Target, a carboxymuconolactone decarboxylase-like domain-containing protein from Arcobacteraceae: MTGEDLKAVKALKEISEDSSLSKREKHLVGLAVTLTLGCTVCSTRRFTEALEDDISKKELIDLSDFVAITSAGVISRTALSSWDDNNDEICTDGTCSVS

Starting minibinder: GKKSVRSLTPEEAIEVIRRLFRRFIDRYDGQLSDEEKRRLRRFLDIFQRLAKDNPEELPFITLLAAGFLYAFGRINGVSVSLREVFRLLREALN

Predicted starting complex, target first:
Amino acid sequence: MTGEDLKAVKALKEISEDSSLSKREKHLVGLAVTLTLGCTVCSTRRFTEALEDDISKKELIDLSDFVAITSAGVISRTALSSWDDNNDEICTDGTCSVS
Amino acid sequence: GKKSVRSLTPEEAIEVIRRLFRRFIDRYDGQLSDEEKRRLRRFLDIFQRLAKDNPEELPFITLLAAGFLYAFGRINGVSVSLREVFRLLREALN
């Protein structure tokens, strides 16, 4: 039995196909997720697939910049609550370390 | 002397943000393409305008710029860490 035979995998494929999101929207959202999570292999594949579906390189670079901006908002909110001008440690992942 | 993120004036925040971007670009020069450096310079202008136009939110905007540099670097394959970017911000505050 391969991973593609699993009922859960088939259900995820059906959810993706039954979405009100366009093919373009699915590419952009999928790439944004993998860029945010930091999966280089996943992001490279999704970038290539988006180009093959006629999404321009410029738009994909603009997307990556938008992901950076959106991520910055989350980071800055956390950093602002715990910023100490004299301390190199910031609690951005829900754990604190003091060095 | 040393400036605090929490008490910056708009003029100070604009300068701190400029210094932060300069230090980031210098620190990671070998890992940034010319195109990425151009995009960073455009973003510098955006963060400076945000600071000018929103003086009541300067600590947030200054940390937003630092968070952006970290996320930009990570996304574009730069060997960046959040600790290093915040260290660059602390240097820019001096």

All structures and binding effects described here were predicted by computation, and none was measured.

## Round 1

What A71->E did, basically, was boost predicted binding. On binder helix 3, alanine had reached only target A68, whereas glutamate also lay against target S71, A72 and I75. The longer side chain probably filled unused space along the target helix. This variant became the baseline.

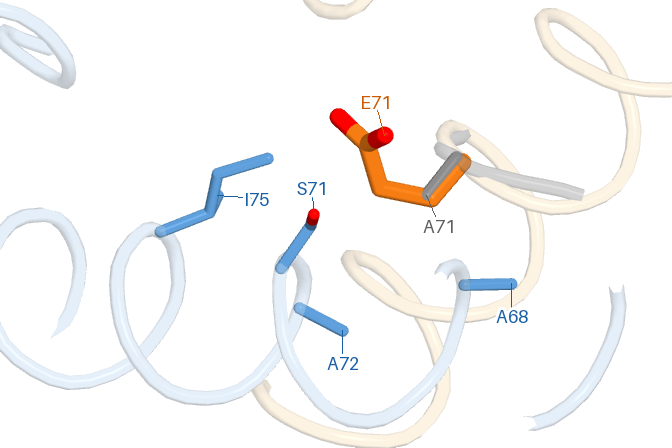
A71->E beside target A68, S71, A72 and I75, with the old side chain gray, the new one orange and target residues blue. In every panel, a dashed line is a polar contact in that particular model; the text follows the consensus of the predictions, so the two can differ.

## Round 2

Variant F60->V/F72->L, modelled against the target, showed a loss in affinity and was dropped. On binder helix 3, F60 had covered target S76, R77 and L80, while valine only grazed S76 and L80. Binder L72 settled against target A68, but binder R83 lost its salt bridge to target E89. Removing the ring at binder position 60 seemed the likelier cause, though neither mutation was tested alone.

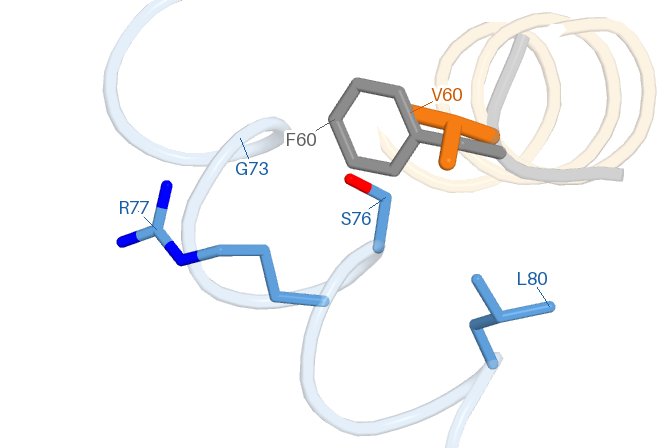
F60->V with target G73, S76, R77 and L80.

## Round 3

With L64->F/L82->F in the binder, the complex was predicted to form less readily. Binder F64, on helix 3, added a contact with target G73, and binder F82, on helix 4, traded target T92 for G94. The binder's N-terminal loop lost hydrogen bonds to target D85 and N86, perhaps because the added bulk altered the fit. The baseline stood.

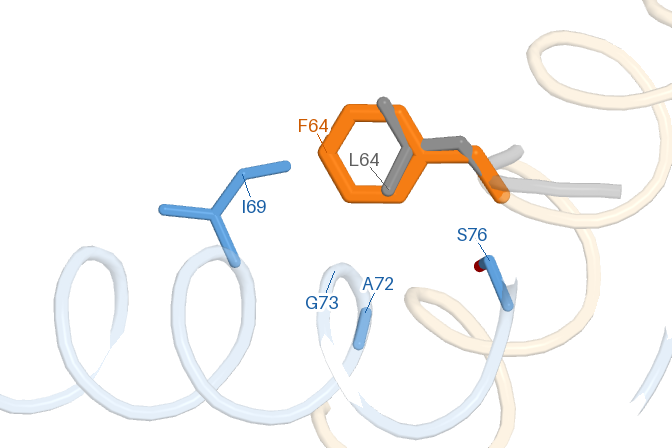
L64->F with target I69, A72, G73 and S76.

## Round 4

E12->Q made predicted binding essentially no different and was not kept. Neither side chain, on binder helix 1, steadily touched the target. The salt bridge from binder R83 to target E89 disappeared, suggesting that it mattered little.

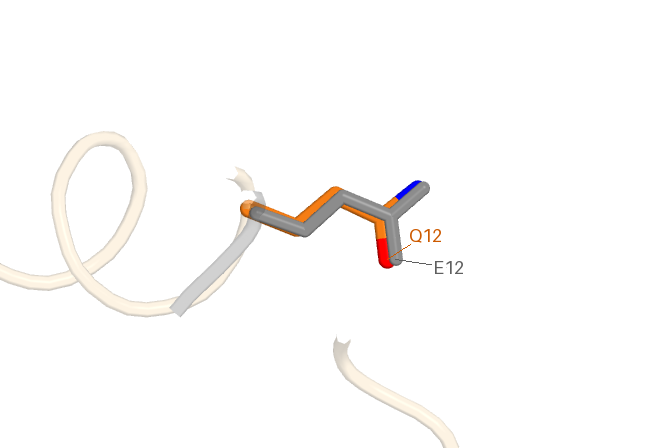
E12->Q, with no target residue near enough to draw.

## Round 5

In effect, L64->W left predicted binding as it was. Tryptophan on binder helix 3 hydrogen-bonded to the backbone of target I69 and leaned on target G73 in place of S76. Binder E71 also gained a hydrogen bond to target S71. The contacts did not explain why these additions brought no benefit, and the baseline kept leucine.

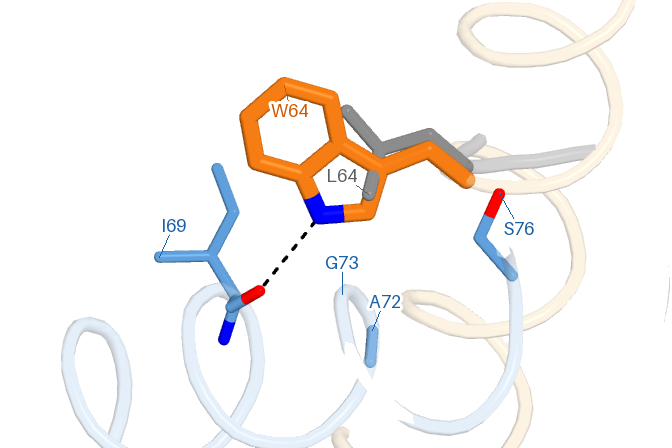
L64->W with target I69, A72, G73 and S76.

## Round 6

Variant S4->M/R39->N/F68->L/F72->H showed a large loss in computed affinity and was discarded. In the baseline, binder S4 had hydrogen-bonded to target D85, binder R39 on helix 2 had paired with target D65, and binder F68 had covered target A68 and I69. Binder F72 had been marginal. The variant could not be placed reliably, so polar and hydrophobic losses could not be told apart.

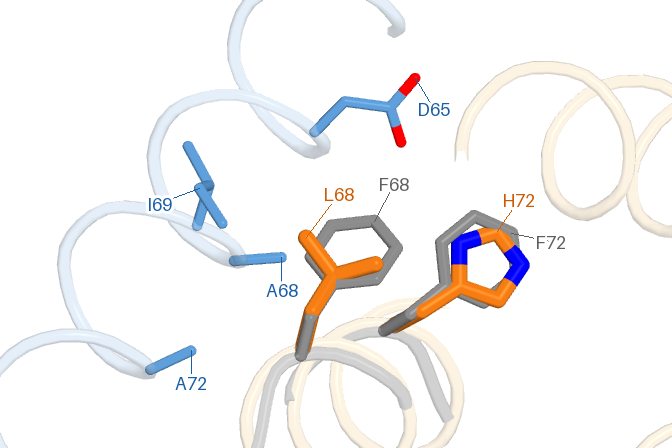
F68->L/F72->H laid onto the earlier design's pose, with target D65, A68, I69 and A72.

## Round 7

Once the binder carried F68->G/R83->A, the complex was expected to form less readily. Glycine removed the binder ring that had rested on target A68 and I69, and may have loosened helix 3. Alanine on helix 4 removed the salt bridge to target E89. That bridge had seemed dispensable in round 4, so suspicion fell on the glycine. Neither mutation was kept.

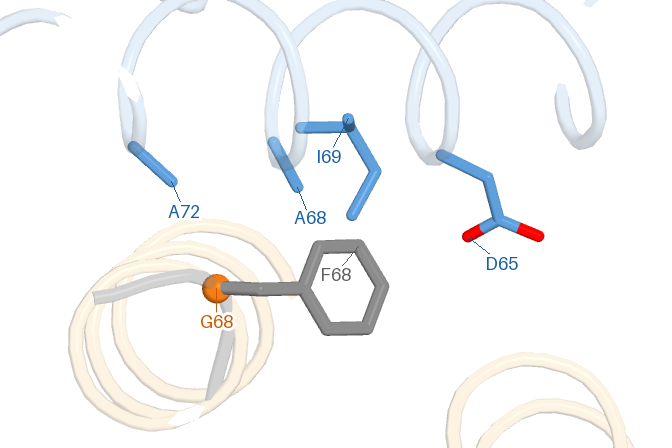
F68->G with target D65, A68, I69 and A72.

## Round 8

K2->Y/F43->Q/R74->N/R90->S made predicted binding far weaker and was rejected. Binder R90 had held the target's W83 to D88 loop through packing, backbone hydrogen bonds and a salt bridge. Binder K2 had bonded to target D85 and N86, binder F43 had touched target D65, and binder R74 had bonded to the backbone of target L35. No trustworthy arrangement emerged, and no single mutation could be blamed.

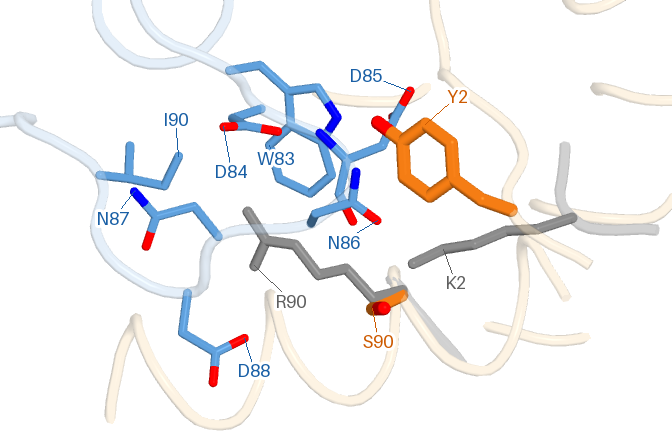
R90->S/K2->Y laid onto the earlier design's pose, with target W83 through D88 and I90.

## Round 9

What E71->L did was sharply reduce predicted binding. Leucine met target A68, S71, A72 and I75 just as glutamate had, so lost contacts did not explain it. Since glutamate had also beaten alanine, this binder position apparently needed both reach and a polar tip, perhaps to suit the hydroxyl of target S71. Glutamate stayed.

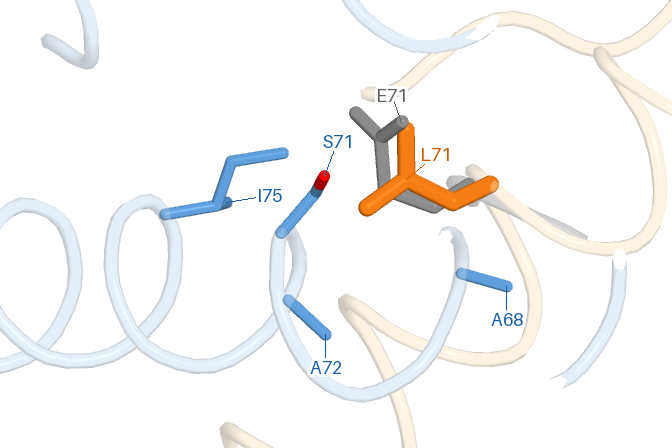
E71->L with target A68, S71, A72 and I75.

## Round 10

Variant K3->L/P10->V/G30->S/G67->A showed no real change in computed affinity and was set aside. Binder positions 10 and 30, on helix 1, had no lasting target contact, and position 3 only brushed target D85. On helix 3, binder A67 sat more snugly against target A72 and I75 than glycine had, without a net benefit in this combination.

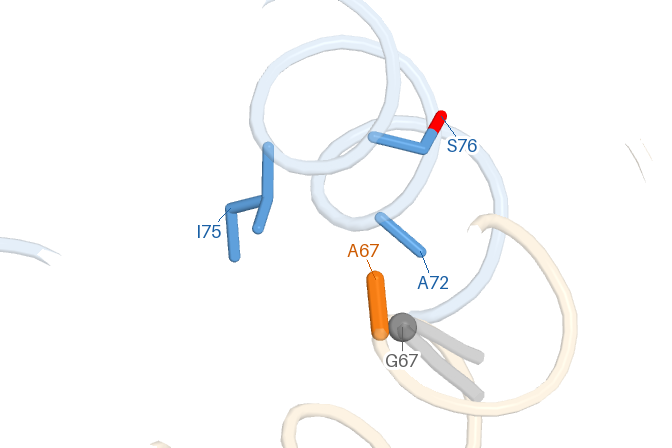
G67->A with target A72, I75 and S76.

## Round 11

With K2->Y/R39->Y/R74->N/R90->Y, the complex was predicted to form far less readily, and its geometry was uncertain. The mutations removed the binder arginines that had paired with target D65 and D88, along with the side chains bonding to target L35, D85 and N86. As in round 8, stripping positive charge plausibly hurt against this acidic surface. The baseline was unchanged.

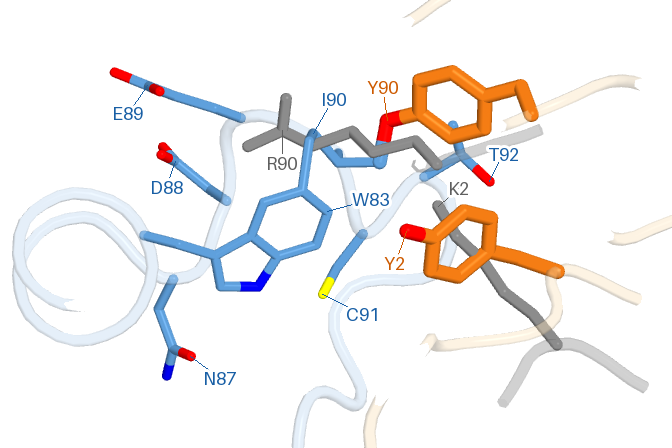
R90->Y/K2->Y with target W83 and N87 through T92.

## Round 12

L64->W/G67->A made predicted binding stronger. Binder W64 again bonded to the backbone of target I69 and reached G73, while the methyl of binder A67 met target A72 and I75. Binder E71 bonded to target S71. Neither mutation had produced a gain in rounds 5 or 10, so these residues, about a helical turn apart, may have improved the fit cooperatively. Both entered the baseline.

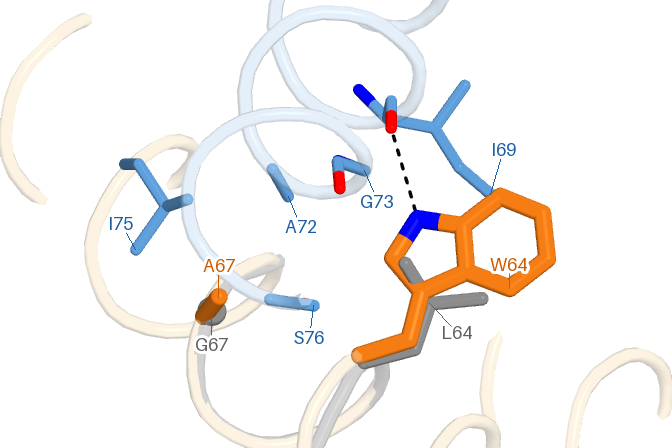
L64->W/G67->A with target I69, A72, G73, I75 and S76.

## Round 13

What V5->L/D53->E/F60->Y/V85->A did, overall, was improve predicted binding. Binder Y60 kept the ring contacts with target S76 and R77 and added a hydrogen bond to the backbone of target G73. Binder L5 preserved valine's contacts with target W83 and D85, while binder positions 53 and 85 stayed out of the interface. Binder L63 regained contact with target S76 and A79. The tyrosine hydroxyl was a plausible contributor, but was never isolated. All four were carried forward.

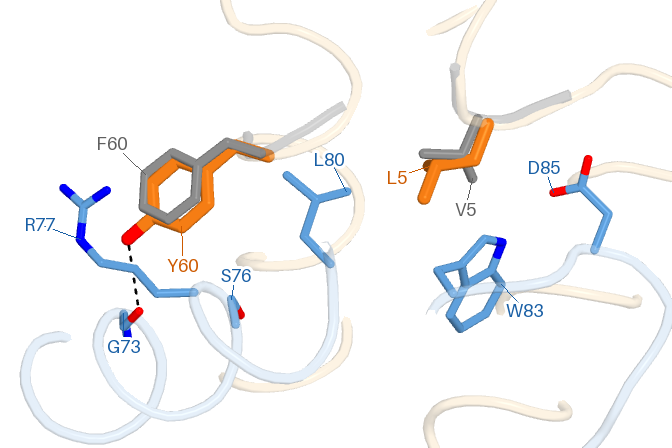
F60->Y/V5->L with target G73, S76, R77, L80, W83 and D85.

## Round 14

Variant R39->A/R74->M/L82->A/R83->Y suffered a large loss in modelled affinity and was dropped. Binder A39 lost target I61 and the D65 salt bridge, and binder A82 lost target I75. Binder M74 touched target G38 but could not replace the hydrogen bond to L35, while binder Y83 traded target I90 for D88 and S99. The new contacts apparently fell well short of those removed.

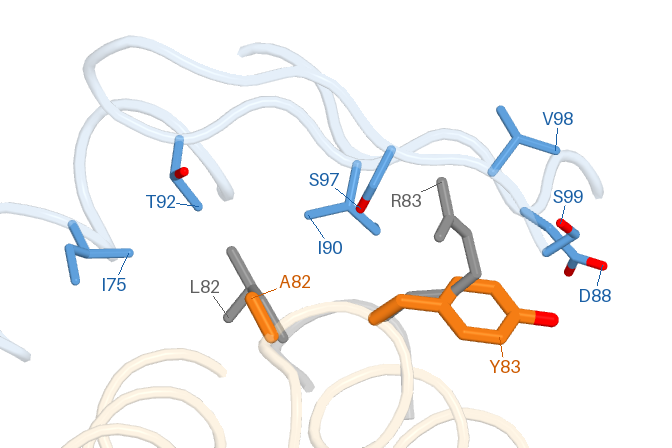
R83->Y/L82->A with target I75, D88, I90, T92 and S97 through S99.

## Round 15

After R6->D/R39->Q/K52->E/A67->G, the complex was expected to form far less readily. Binder D6 lost arginine's bonds to the backbone of target L80 and W83, and binder Q39 reduced the salt bridge with target D65 to a hydrogen bond. Binder G67 gave up close packing with target A72 and I75. Binder position 52 made no steady contact, though the overall shift toward negative charge may have repelled the target. None was retained.

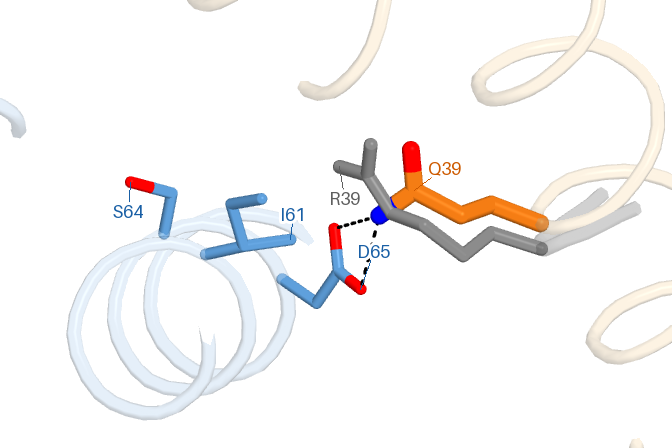
R39->Q with target I61, S64 and D65.

## Round 16

L63->N made predicted binding much weaker. Leucine on binder helix 3 had nestled among target S76, A79, L80 and W83, whereas asparagine only skimmed S76 and L80. The binder shifted, and its N-terminal loop lost bonds to target D85 and L80. A polar amide seemed poorly suited to this largely hydrophobic patch, and leucine stayed.

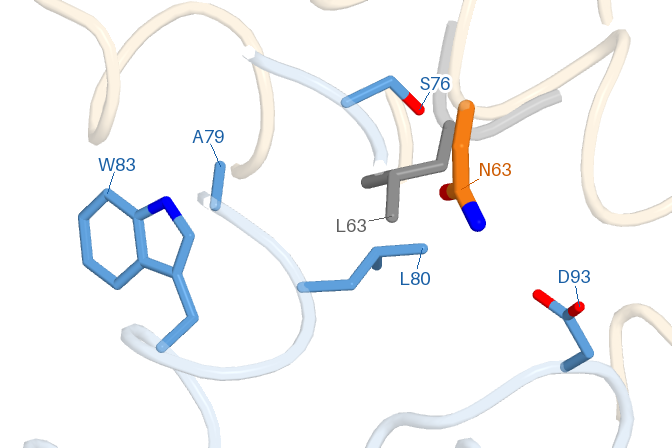
L63->N with target S76, A79, L80, W83 and D93.

## Round 17

The net effect of F86->Y/R90->Q was to reduce predicted binding. On helix 4, binder Y86 kept target A79 and I90 but lost W83. Binder Q90 also lost target W83, plus the D88 salt bridge and the bonds to the D84 and N87 backbone. Shorter, uncharged glutamine probably could not hold that loop, though tyrosine may have shared the blame. Both were discarded.

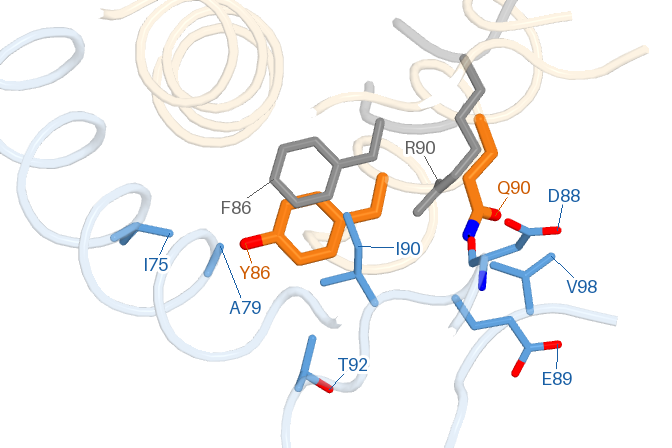
R90->Q/F86->Y with target I75, A79, D88, E89, I90, T92 and V98.

## Round 18

Variant E35->R, modelled against the target, showed about the same affinity and was not adopted. Glutamate on binder helix 2 had scarcely reached target I61, and arginine lay near the like-charged target K57. Solvent may have softened any repulsion at this edge.

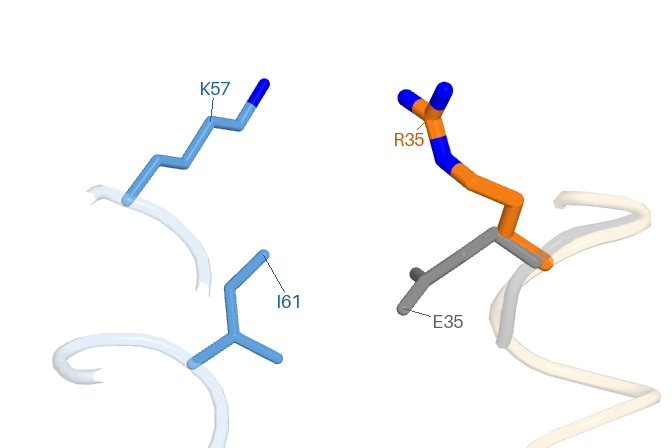
E35->R with target K57 and I61.

## Round 19

With Y60->F/L63->F/W64->A/A67->G on binder helix 3, the complex was predicted to form less readily. Binder F63 extended to target I75 and I90, but the hydrogen bonds to the backbone of target G73 and I69 vanished. Binder A64 and G67 gave up packing around target A72, and binder E71 lost its bond to target S71. These losses probably outweighed any gain, and the baseline held.

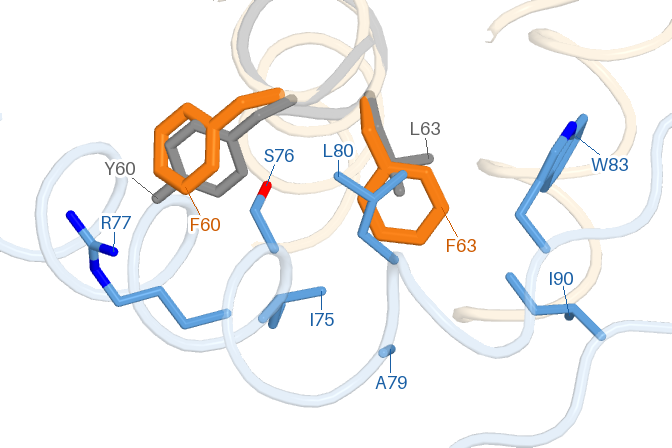
L63->F/Y60->F with target I75, S76, R77, A79, L80, W83 and I90.

## Final design

The best design came from round 13. It carried V5->L/D53->E/F60->Y/L64->W/G67->A/A71->E/V85->A and was predicted to bind far better than the start, with a confidently modelled interface.

Final sequence: GKKSLRSLTPEEAIEVIRRLFRRFIDRYDGQLSDEEKRRLRRFLDIFQRLAKENPEELPYITLWAAAFLYEFGRINGVSVSLREAFRLLREALN

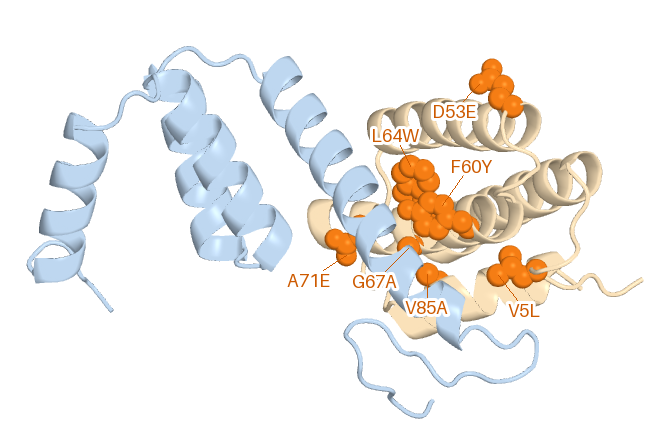
The final complex, with the target pale blue, the binder pale orange and side chains that differ from the start as orange spheres.

## What the predictions favored

The predictions favored a close fit between binder helix 3 and the target helix around A68 to L80. Single mutations gave the clearest support to hydrophobic leucine at binder position 63 over asparagine, and to long, polar glutamate at 71 over alanine or leucine. Binder W64 and A67 helped as a pair. Combined mutations suggested keeping rings at binder positions 60 and 68, with tyrosine at 60 able to bond to the target backbone.

Around that core, again on evidence from combined mutations, the predictions favored binder R39 and R90 opposite target D65 and D88, binder R6 and R74 as donors to the target backbone, and hydrophobic binder L82 and F86 against target I75 and W83, respectively. They disfavored shrinking the core side chains, putting a polar group against target L80 and W83, and removing the positive charges that faced the target's acidic residues.